Interviewer: The target is the head-to-tail adaptor from unclassified Caudoviricetes.

Its sequence is: MLTDAAIARLARHASAAVEGGGSGHTEYVHADSRRRYVVGGVVPARIFPIGTARPVIREAVRRMVRDAQAASLAFDTVGYWEDNGSVYVDLGDTWDWVGMAIAIGQLRSELAIYDRETGECLPVPPAFGALAR

The starting minibinder is: MVDALIERLERALREEGIDFSSYPPESRANNAAIYLYAVMRSAGPRVERLKRVVSRDEARRVLEEMAERTGESDLRRYAEELR

Co-folded model of the target and the binder:
């Protein structure tokens, strides 16, 4: 269970990444996490236009974390990701096996997972059948 | 009891486009247990549909049984996290 101070710190650090110039950033809840693959989508992502004010992003992160804790959802990461004129903020967790991480990405309808060791995103194939949407 | 729960989850996952039928039976059951753990850690429309099929307590029991069957310590830890 994260304290209010820890949540505020996490939200501040994650929102600061918006100004970093890169296409994505992952903030880890526990600095000593060892699991290689990051899978977003623990809760539905929050989506903003590029250029959204940093305090708006910070408050969104705080709220996502509080809501996840109230729902007893564990998470290991706060992710920031830029794509096609939008900023995505999500909560994720970490996994040791690439096959498992991809399967969980399919479960959560994620487009990609993140490999901490290579620094690359790996695409998640869509699930089969009519329910893949 | 556990096998019936796994079968129920596999049917629901198949409806969501996730199918383990090509794997050996022990791999299918292990994957299903891990997916149950992931479902209980997630939210979203697909996840909520799956939560209506299997409860948190049922997921914990499947993970405990599969931990016993496989000797995988990670499965037991996952089960403890769902208490």
């Amino acid at each position: 269970m994260l304290t209010d101070a820890a949540i505020a710190r996490l939200a501040r650090h994650a929102s600061a990444a918006v100004e970093g110039g890169g296409s994505g950033h992952t903030e880890y809840v526990h600095a000593d996490s060892r699991r290689r693959y990051v899978v977003g989508g623990v809760v539905p992502a929050r989506i903003f236009p590029i250029g959204t004010a940093r305090p708006v992003i910070r408050e969104a992160v705080r709220r996502m974390v509080r809501d996840a804790q109230a729902a007893s959802l564990a998470f290991d990461t706060v992710g920031y990701w830029e794509d096609n004129g939008s900023v995505y903020v999500d909560l994720g967790d970490t996994w040791d096996w690439v096959g498992m991480a991809i399967a969980i990405g399919q479960l959560r309808s994620e487009l990609a997972i993140y490999d901490r060791e290579t620094g690359e995103c790996l695409p998640v194939p869509p699930a089969f059948g009519a329910l893949a949407r | 009891m556990v096998d019936a729960l796994i079968e129920r989850l596999e049917r629901a996952l198949r409806e969501e486009g996730i199918d383990f039928s090509s794997y050996p039976p022990e791999s299918r059951a292990n994957n299903a247990a891990i997916y149950l753990y992931a479902v209980m850690r997630s939210a979203g429309p697909r996840v909520e549909r799956l939560k209506r099929v299997v409860s948190r307590d049922e997921a914990r029991r499947v993970l405990e049984e599969m931990a016993e069957r496989t000797g995988e310590s990670d499965l037991r830890r996952y089960a403890e996290e769902l208490r």

Designer: All structures and effects on binding here are a model's predictions, with nothing measured in an assay.

Interviewer: With that binder as the template, what do S21->A and R41->A do?

Designer: They are computed to be about neutral, so the template stays. Binder position 21 has no steady contact either way. R41 gives up salt bridges to target D76 and D93, but also escapes the like charge of target R35, while binder I18 gains packing on target Q106. These changes may offset each other.

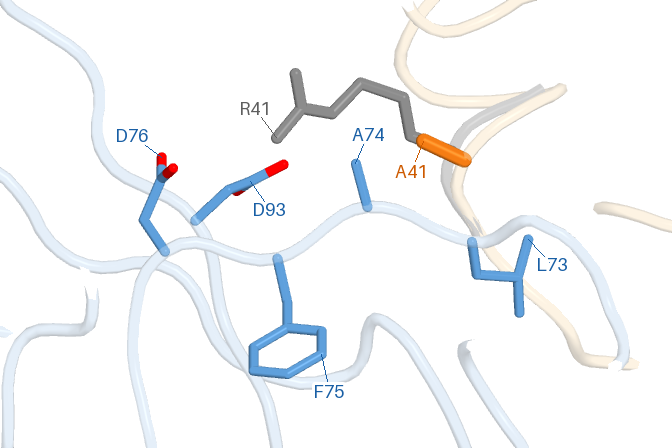
Binder R41->A near target D76 and D93, with the old side chain gray, the new one orange and target residues blue. Here and below, any dashes link polar atoms that lie close in one sampled model; only those that persist from model to model count as bonds in the text.

Interviewer: What about E16->W, Y35->W, K51->R and Y78->R?

Designer: That design is less likely to bind, by the model. Of the replaced residues, only Y35 makes substantial contact, packing against target A103 and L107 and hydrogen bonding to the A103 backbone. Tryptophan may fit poorly there, but no reliable pose emerges to show it.

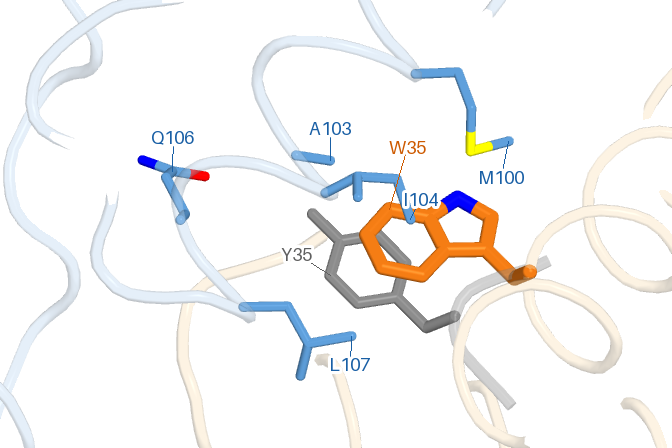
Binder Y35->W with target M100, A103 and L107.

Interviewer: And E16->Q with R41->S?

Designer: The pair is computed to be unfavorable, and the binder's placement becomes uncertain. E16 only grazes target A127 and F128. Serine cannot keep R41's salt bridges, but alanine loses them without evident cost, so the contacts don't explain this result.

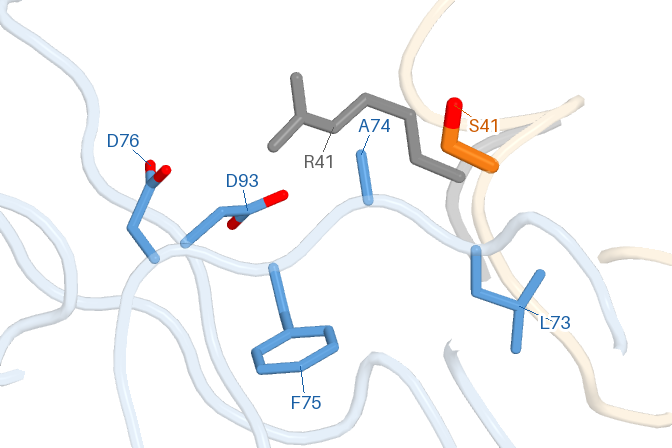
Binder R41->S beside target D76 and D93.

Interviewer: Suppose R41->A comes with A43->G.

Designer: Binding is about as likely as before, by the model, and neither is kept. The pose shifts: A41 rests on target W95, G43 lacks alanine's backbone hydrogen bond to target V42, and binder S42 loses its bond to target R108. New contacts may compensate, including a salt bridge from binder D74 to target R133.

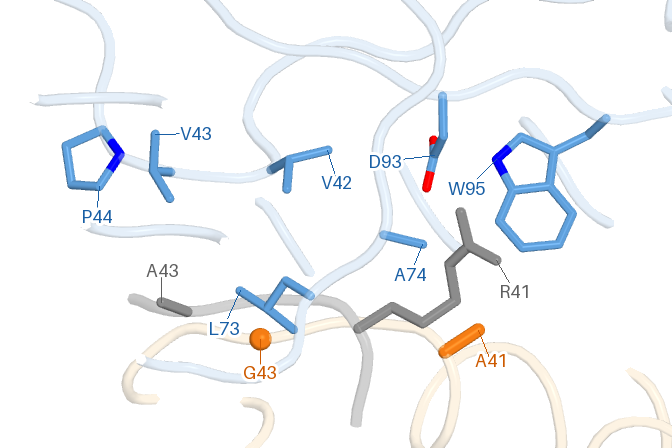
Binder R41->A and A43->G with target V42, L73, D93 and W95.

Interviewer: How do E16->R, I34->M, Y35->N and A43->Y fare?

Designer: They are computed to be unfavorable, leaving no dependable pose. In the template, I34 lies against target M100, Y35 against target A103 and L107, and A43 against target V43. Asparagine offers less nonpolar surface, and tyrosine may crowd the binder loop at 43, but neither effect is isolated.

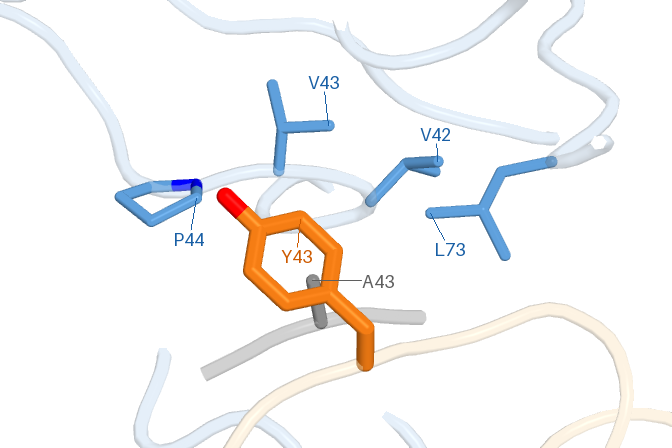
Binder A43->Y near target V42, V43 and L73.

Interviewer: What happens with V39->K, A43->W, G44->I and Y78->Q?

Designer: This design is less likely to bind, by the model, which cannot place it confidently. V39 normally sits on target L107, a hydrophobic partner ill suited to a charged lysine. Bulk at binder positions 43 and 44 could also disturb the backbone bond to target V42.

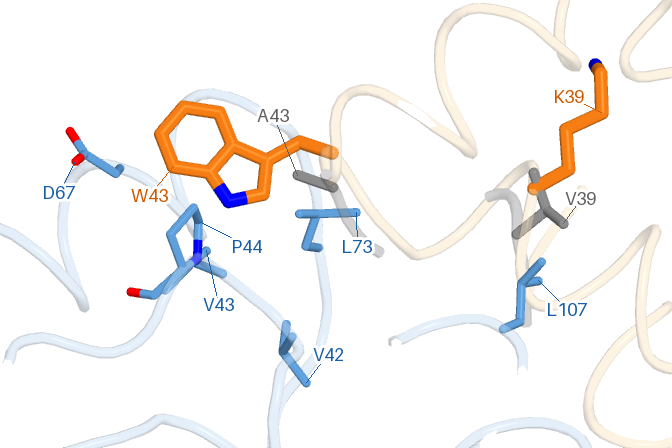
Binder A43->W and V39->K with target V42, V43 and L107.

Interviewer: And R46->Y together with R56->H?

Designer: The computed effect is unfavorable, with no trustworthy pose. R46 hydrogen bonds to target S109 and the Q106 backbone while lying against L107, whereas binder R56 merely brushes target S72. Losing arginine's reach and multiple hydrogen bond donors at 46 seems the likelier cause.

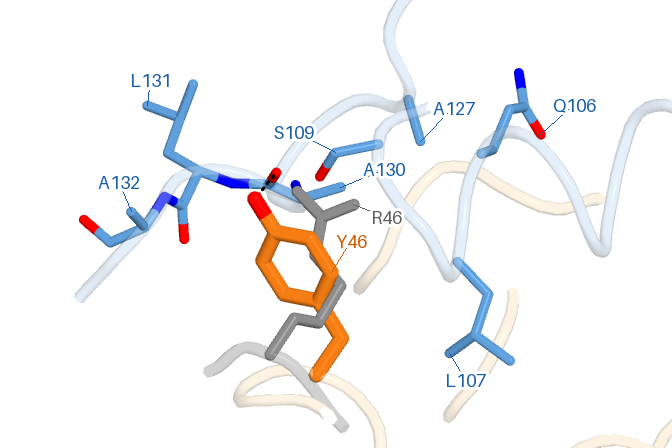
Binder R46->Y beside target Q106, L107 and S109.

Interviewer: What comes of V39->A, R41->A, V47->P and R49->A?

Designer: Binding becomes less likely, by the model, and the pose is unresolved. Alanine at 39 offers target L107 less surface than valine, and proline may distort the binder's third helix. R41->A also appears in neutral designs, which casts suspicion on its companions.

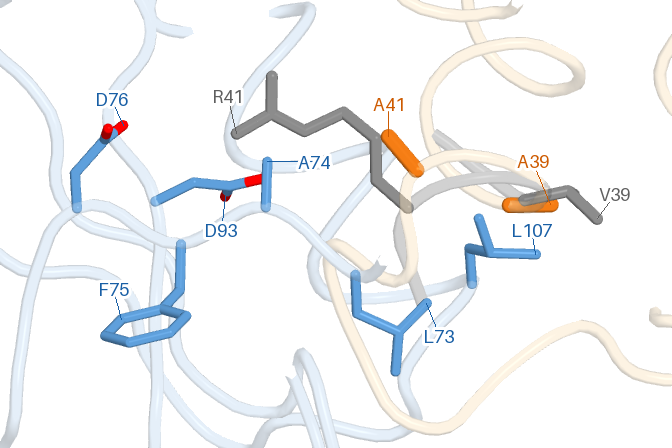
Binder R41->A and V39->A, laid onto the earlier design's pose, with target D76, D93 and L107.

Interviewer: How about E16->D and Y37->K?

Designer: They are computed to be unfavorable. E16 hardly reaches the target, but Y37 packs against target W95. Trading that aromatic ring for a flexible, charged chain plausibly costs packing, though the new arrangement is too uncertain to tell.

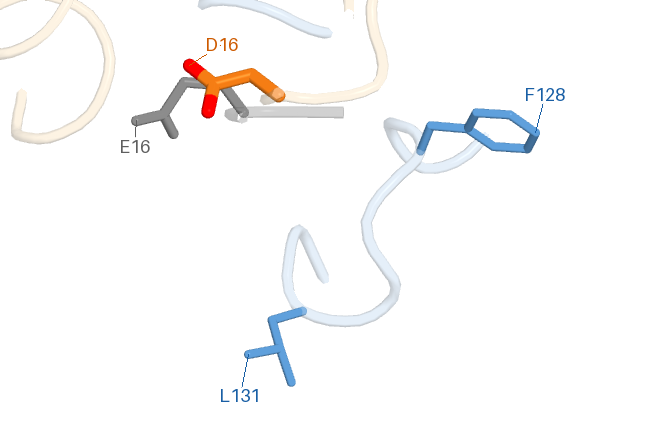
Binder E16->D near target F128 and L131.

Interviewer: And G17->I with R41->F?

Designer: The design is less likely to bind, by the model, and finds no convincing position. G17 shares a backbone hydrogen bond with target F128, which a branched residue might strain. Phenylalanine at 41 cannot pair with the charges of target D76 and D93. Either mutation could contribute.

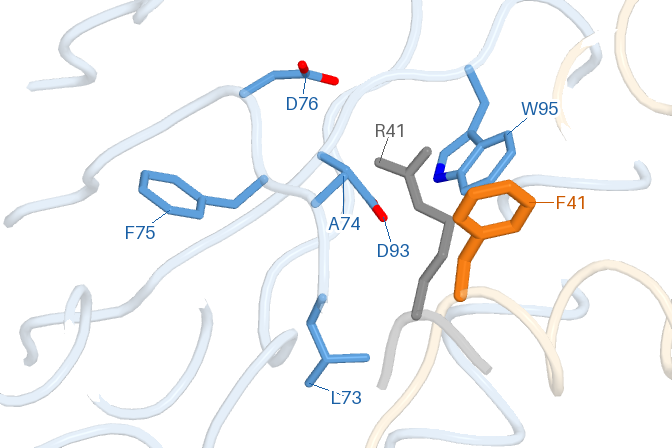
Binder R41->F with target D76, D93 and W95.

Interviewer: What do Y35->F and S42->E give?

Designer: A combination computed to be unfavorable, with no clear pose. Phenylalanine lacks the hydroxyl that Y35 can offer the target A103 backbone. S42 hydrogen bonds to target R108, and although glutamate complements that charge, it may be too long for the space.

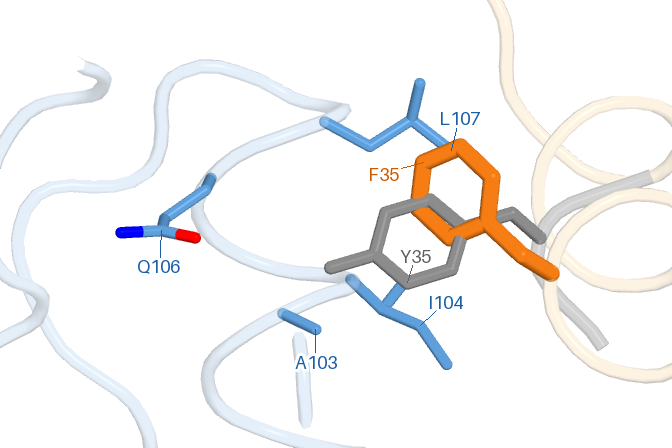
Binder Y35->F, laid onto the earlier design's pose, with target A103 and L107.

Interviewer: What about A43->G and V47->S?

Designer: They are computed to be favorable, and this design becomes the template. G43 gives up packing on target V43 but keeps the backbone bond to V42, and binder R41 gains a backbone hydrogen bond to target R108. Position 47 only skims target L107, before and after. Glycine may let the loop settle better, but it brings no gain alongside R41->A, so the credit stays with the pair.

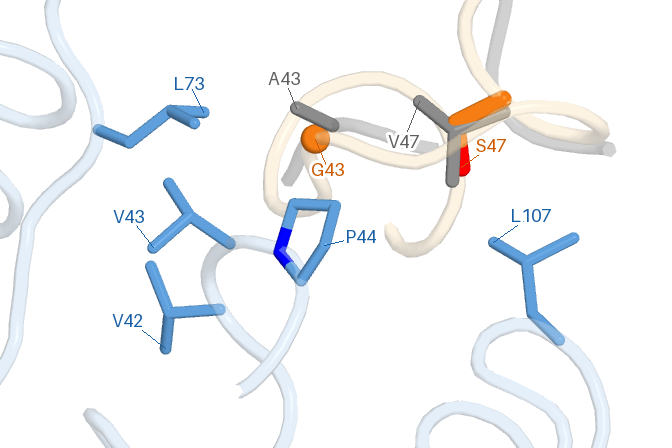
Binder A43->G and V47->S with target V42, V43 and L107.

Interviewer: On that template, how do R41->W and S42->Y fare?

Designer: The design is far less likely to bind, by the model, and has no reliable placement. R41 had a salt bridge to target D93 and packing on W95, and both binder residues hydrogen bonded to target R108. Large aromatic rings probably overfill this partly charged site.

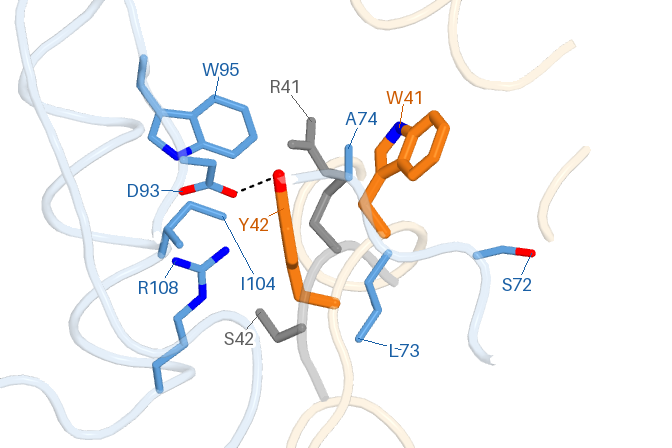
Binder S42->Y and R41->W near target D93, W95 and R108.

Interviewer: And Y23->F, N31->Y, Y35->L and D57->E?

Designer: This set is computed to be strongly favorable and is carried into the template. Y23 and N31 had no steady contacts; now F23 and Y31 both pack against target W97 and M100, with F23 also reaching target A103. L35 meets target M100, where tyrosine touched A103 and bonded to Q106. Position 57 remains out of contact.

The pose shifts, adding a backbone hydrogen bond between binder D19 and target Q106 while R41 loses its bond to target R108. Fuller burial of the hydrophobic patch around target M100 is a plausible reason for the gain, though no mutation is isolated.

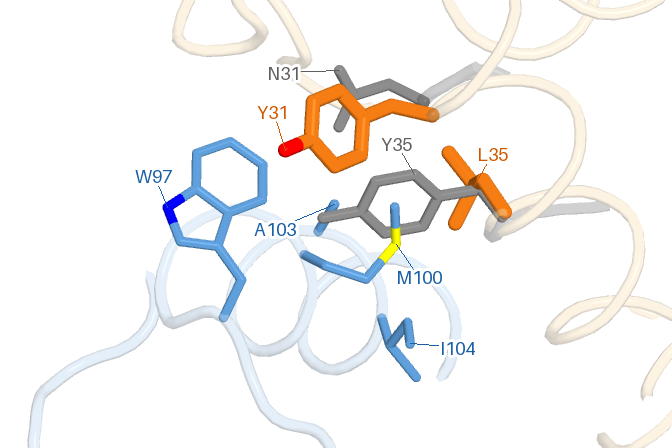
Binder Y35->L and N31->Y, with the old binder laid onto the new pose, beside target W97, M100 and A103.

Interviewer: What follows from G17->F, S42->Y, G43->I and S47->F?

Designer: They are computed to be strongly unfavorable, and no credible pose remains. G17 and S47 make only glancing contact, but S42 hydrogen bonds to target R108 and G43 to the target V42 backbone. Every replacement is larger, so crowding at that loop is a reasonable guess.

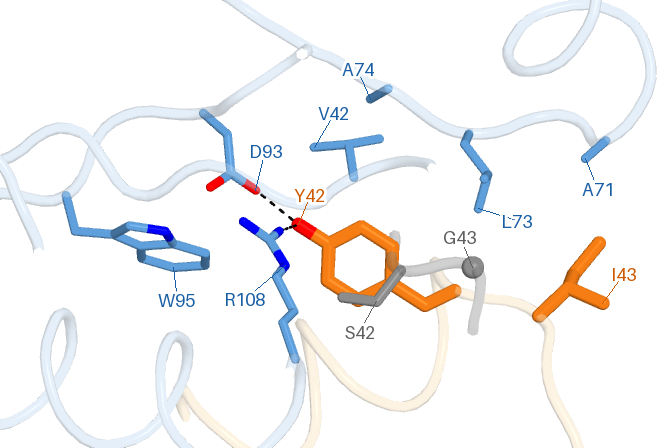
Binder S42->Y and G43->I with target V42, L73 and R108.

Interviewer: How about F23->I, Y37->G, A38->Q and S42->N?

Designer: Binding is much less likely, by the model. I23 loses phenylalanine's contacts with target W97, M100 and A103, G37 no longer touches target W95, and binder R41 loses its salt bridges. Q38 retains packing on target W95 and I104, and both Q38 and N42 hydrogen bond to target R108, but those bonds apparently cannot repay the losses.

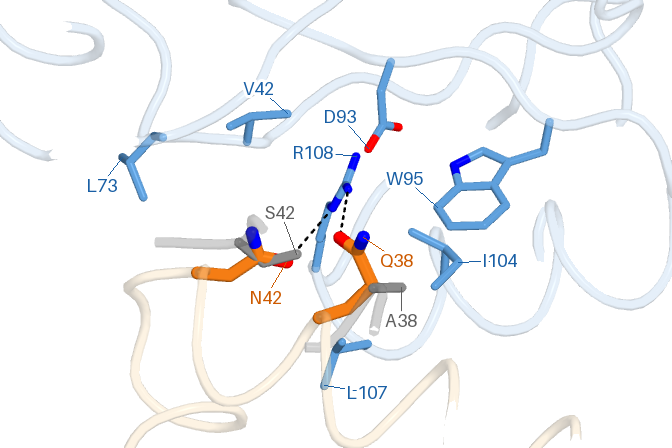
Binder A38->Q and S42->N near target W95, I104 and R108.

Interviewer: And D19->T with G43->K?

Designer: That pair is computed to be unfavorable, so the template stands. T19 keeps the backbone bond to target Q106 and adds another hydrogen bond to it. K43 keeps the bond to target V42 and adds packing on L73, while binder F23 moves from target A103 to G99. These contacts don't readily explain the decline.

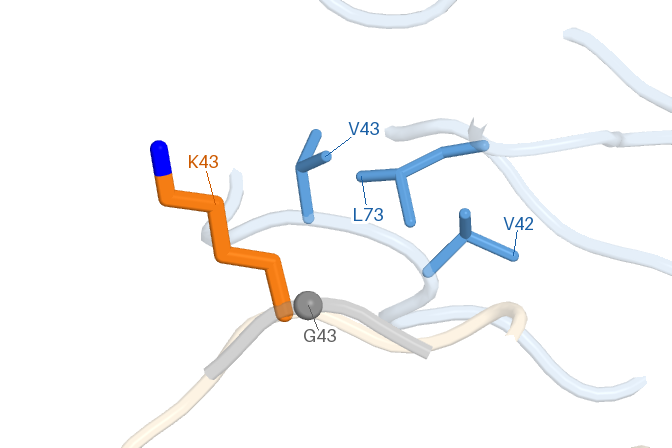
Binder G43->K beside target V42, V43 and L73.

Interviewer: Which design comes out best overall?

Designer: The one carrying Y23->F, N31->Y, Y35->L, A43->G, V47->S and D57->E. It is far more likely to bind than the start, by the model, and its interface is confidently predicted.

Its sequence is: MVDALIERLERALREEGIDFSSFPPESRANYAAILLYAVMRSGGPRSERLKRVVSREEARRVLEEMAERTGESDLRRYAEELR

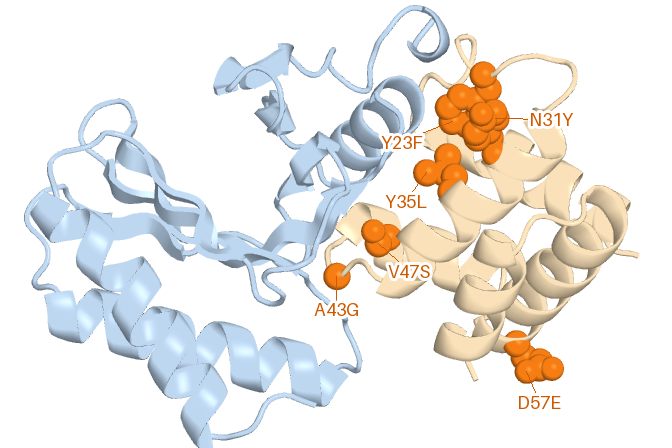
The whole final complex, with the target pale blue, the binder pale orange and side chains that differ from the start as orange spheres.

Interviewer: So what does this target want from a binder?

Designer: The predictions favor broad hydrophobic coverage of the target helix from M100 to L107 and the neighboring tryptophans. That means aromatic residues at binder positions 23 and 31 against target W97 and M100, with aliphatic I34 and L35 alongside. Binder Y37 and a small A38 cover target W95, while binder I18 and V39 cover target L107.

Around that patch, they favor binder R46 bonding to target Q106, L107 and S109, a small polar S42 facing target R108, and G43 pairing with the backbone of target V42. Binder R41 complements target D76 and D93, although some designs tolerate alanine there.

They disfavor designs that put bulky residues at binder positions 42 or 43, put lysine at 37 or 39, replace R46, or strip the rings from 23 and 37. Since the mutations always come in groups, each of these preferences is an inference from combinations.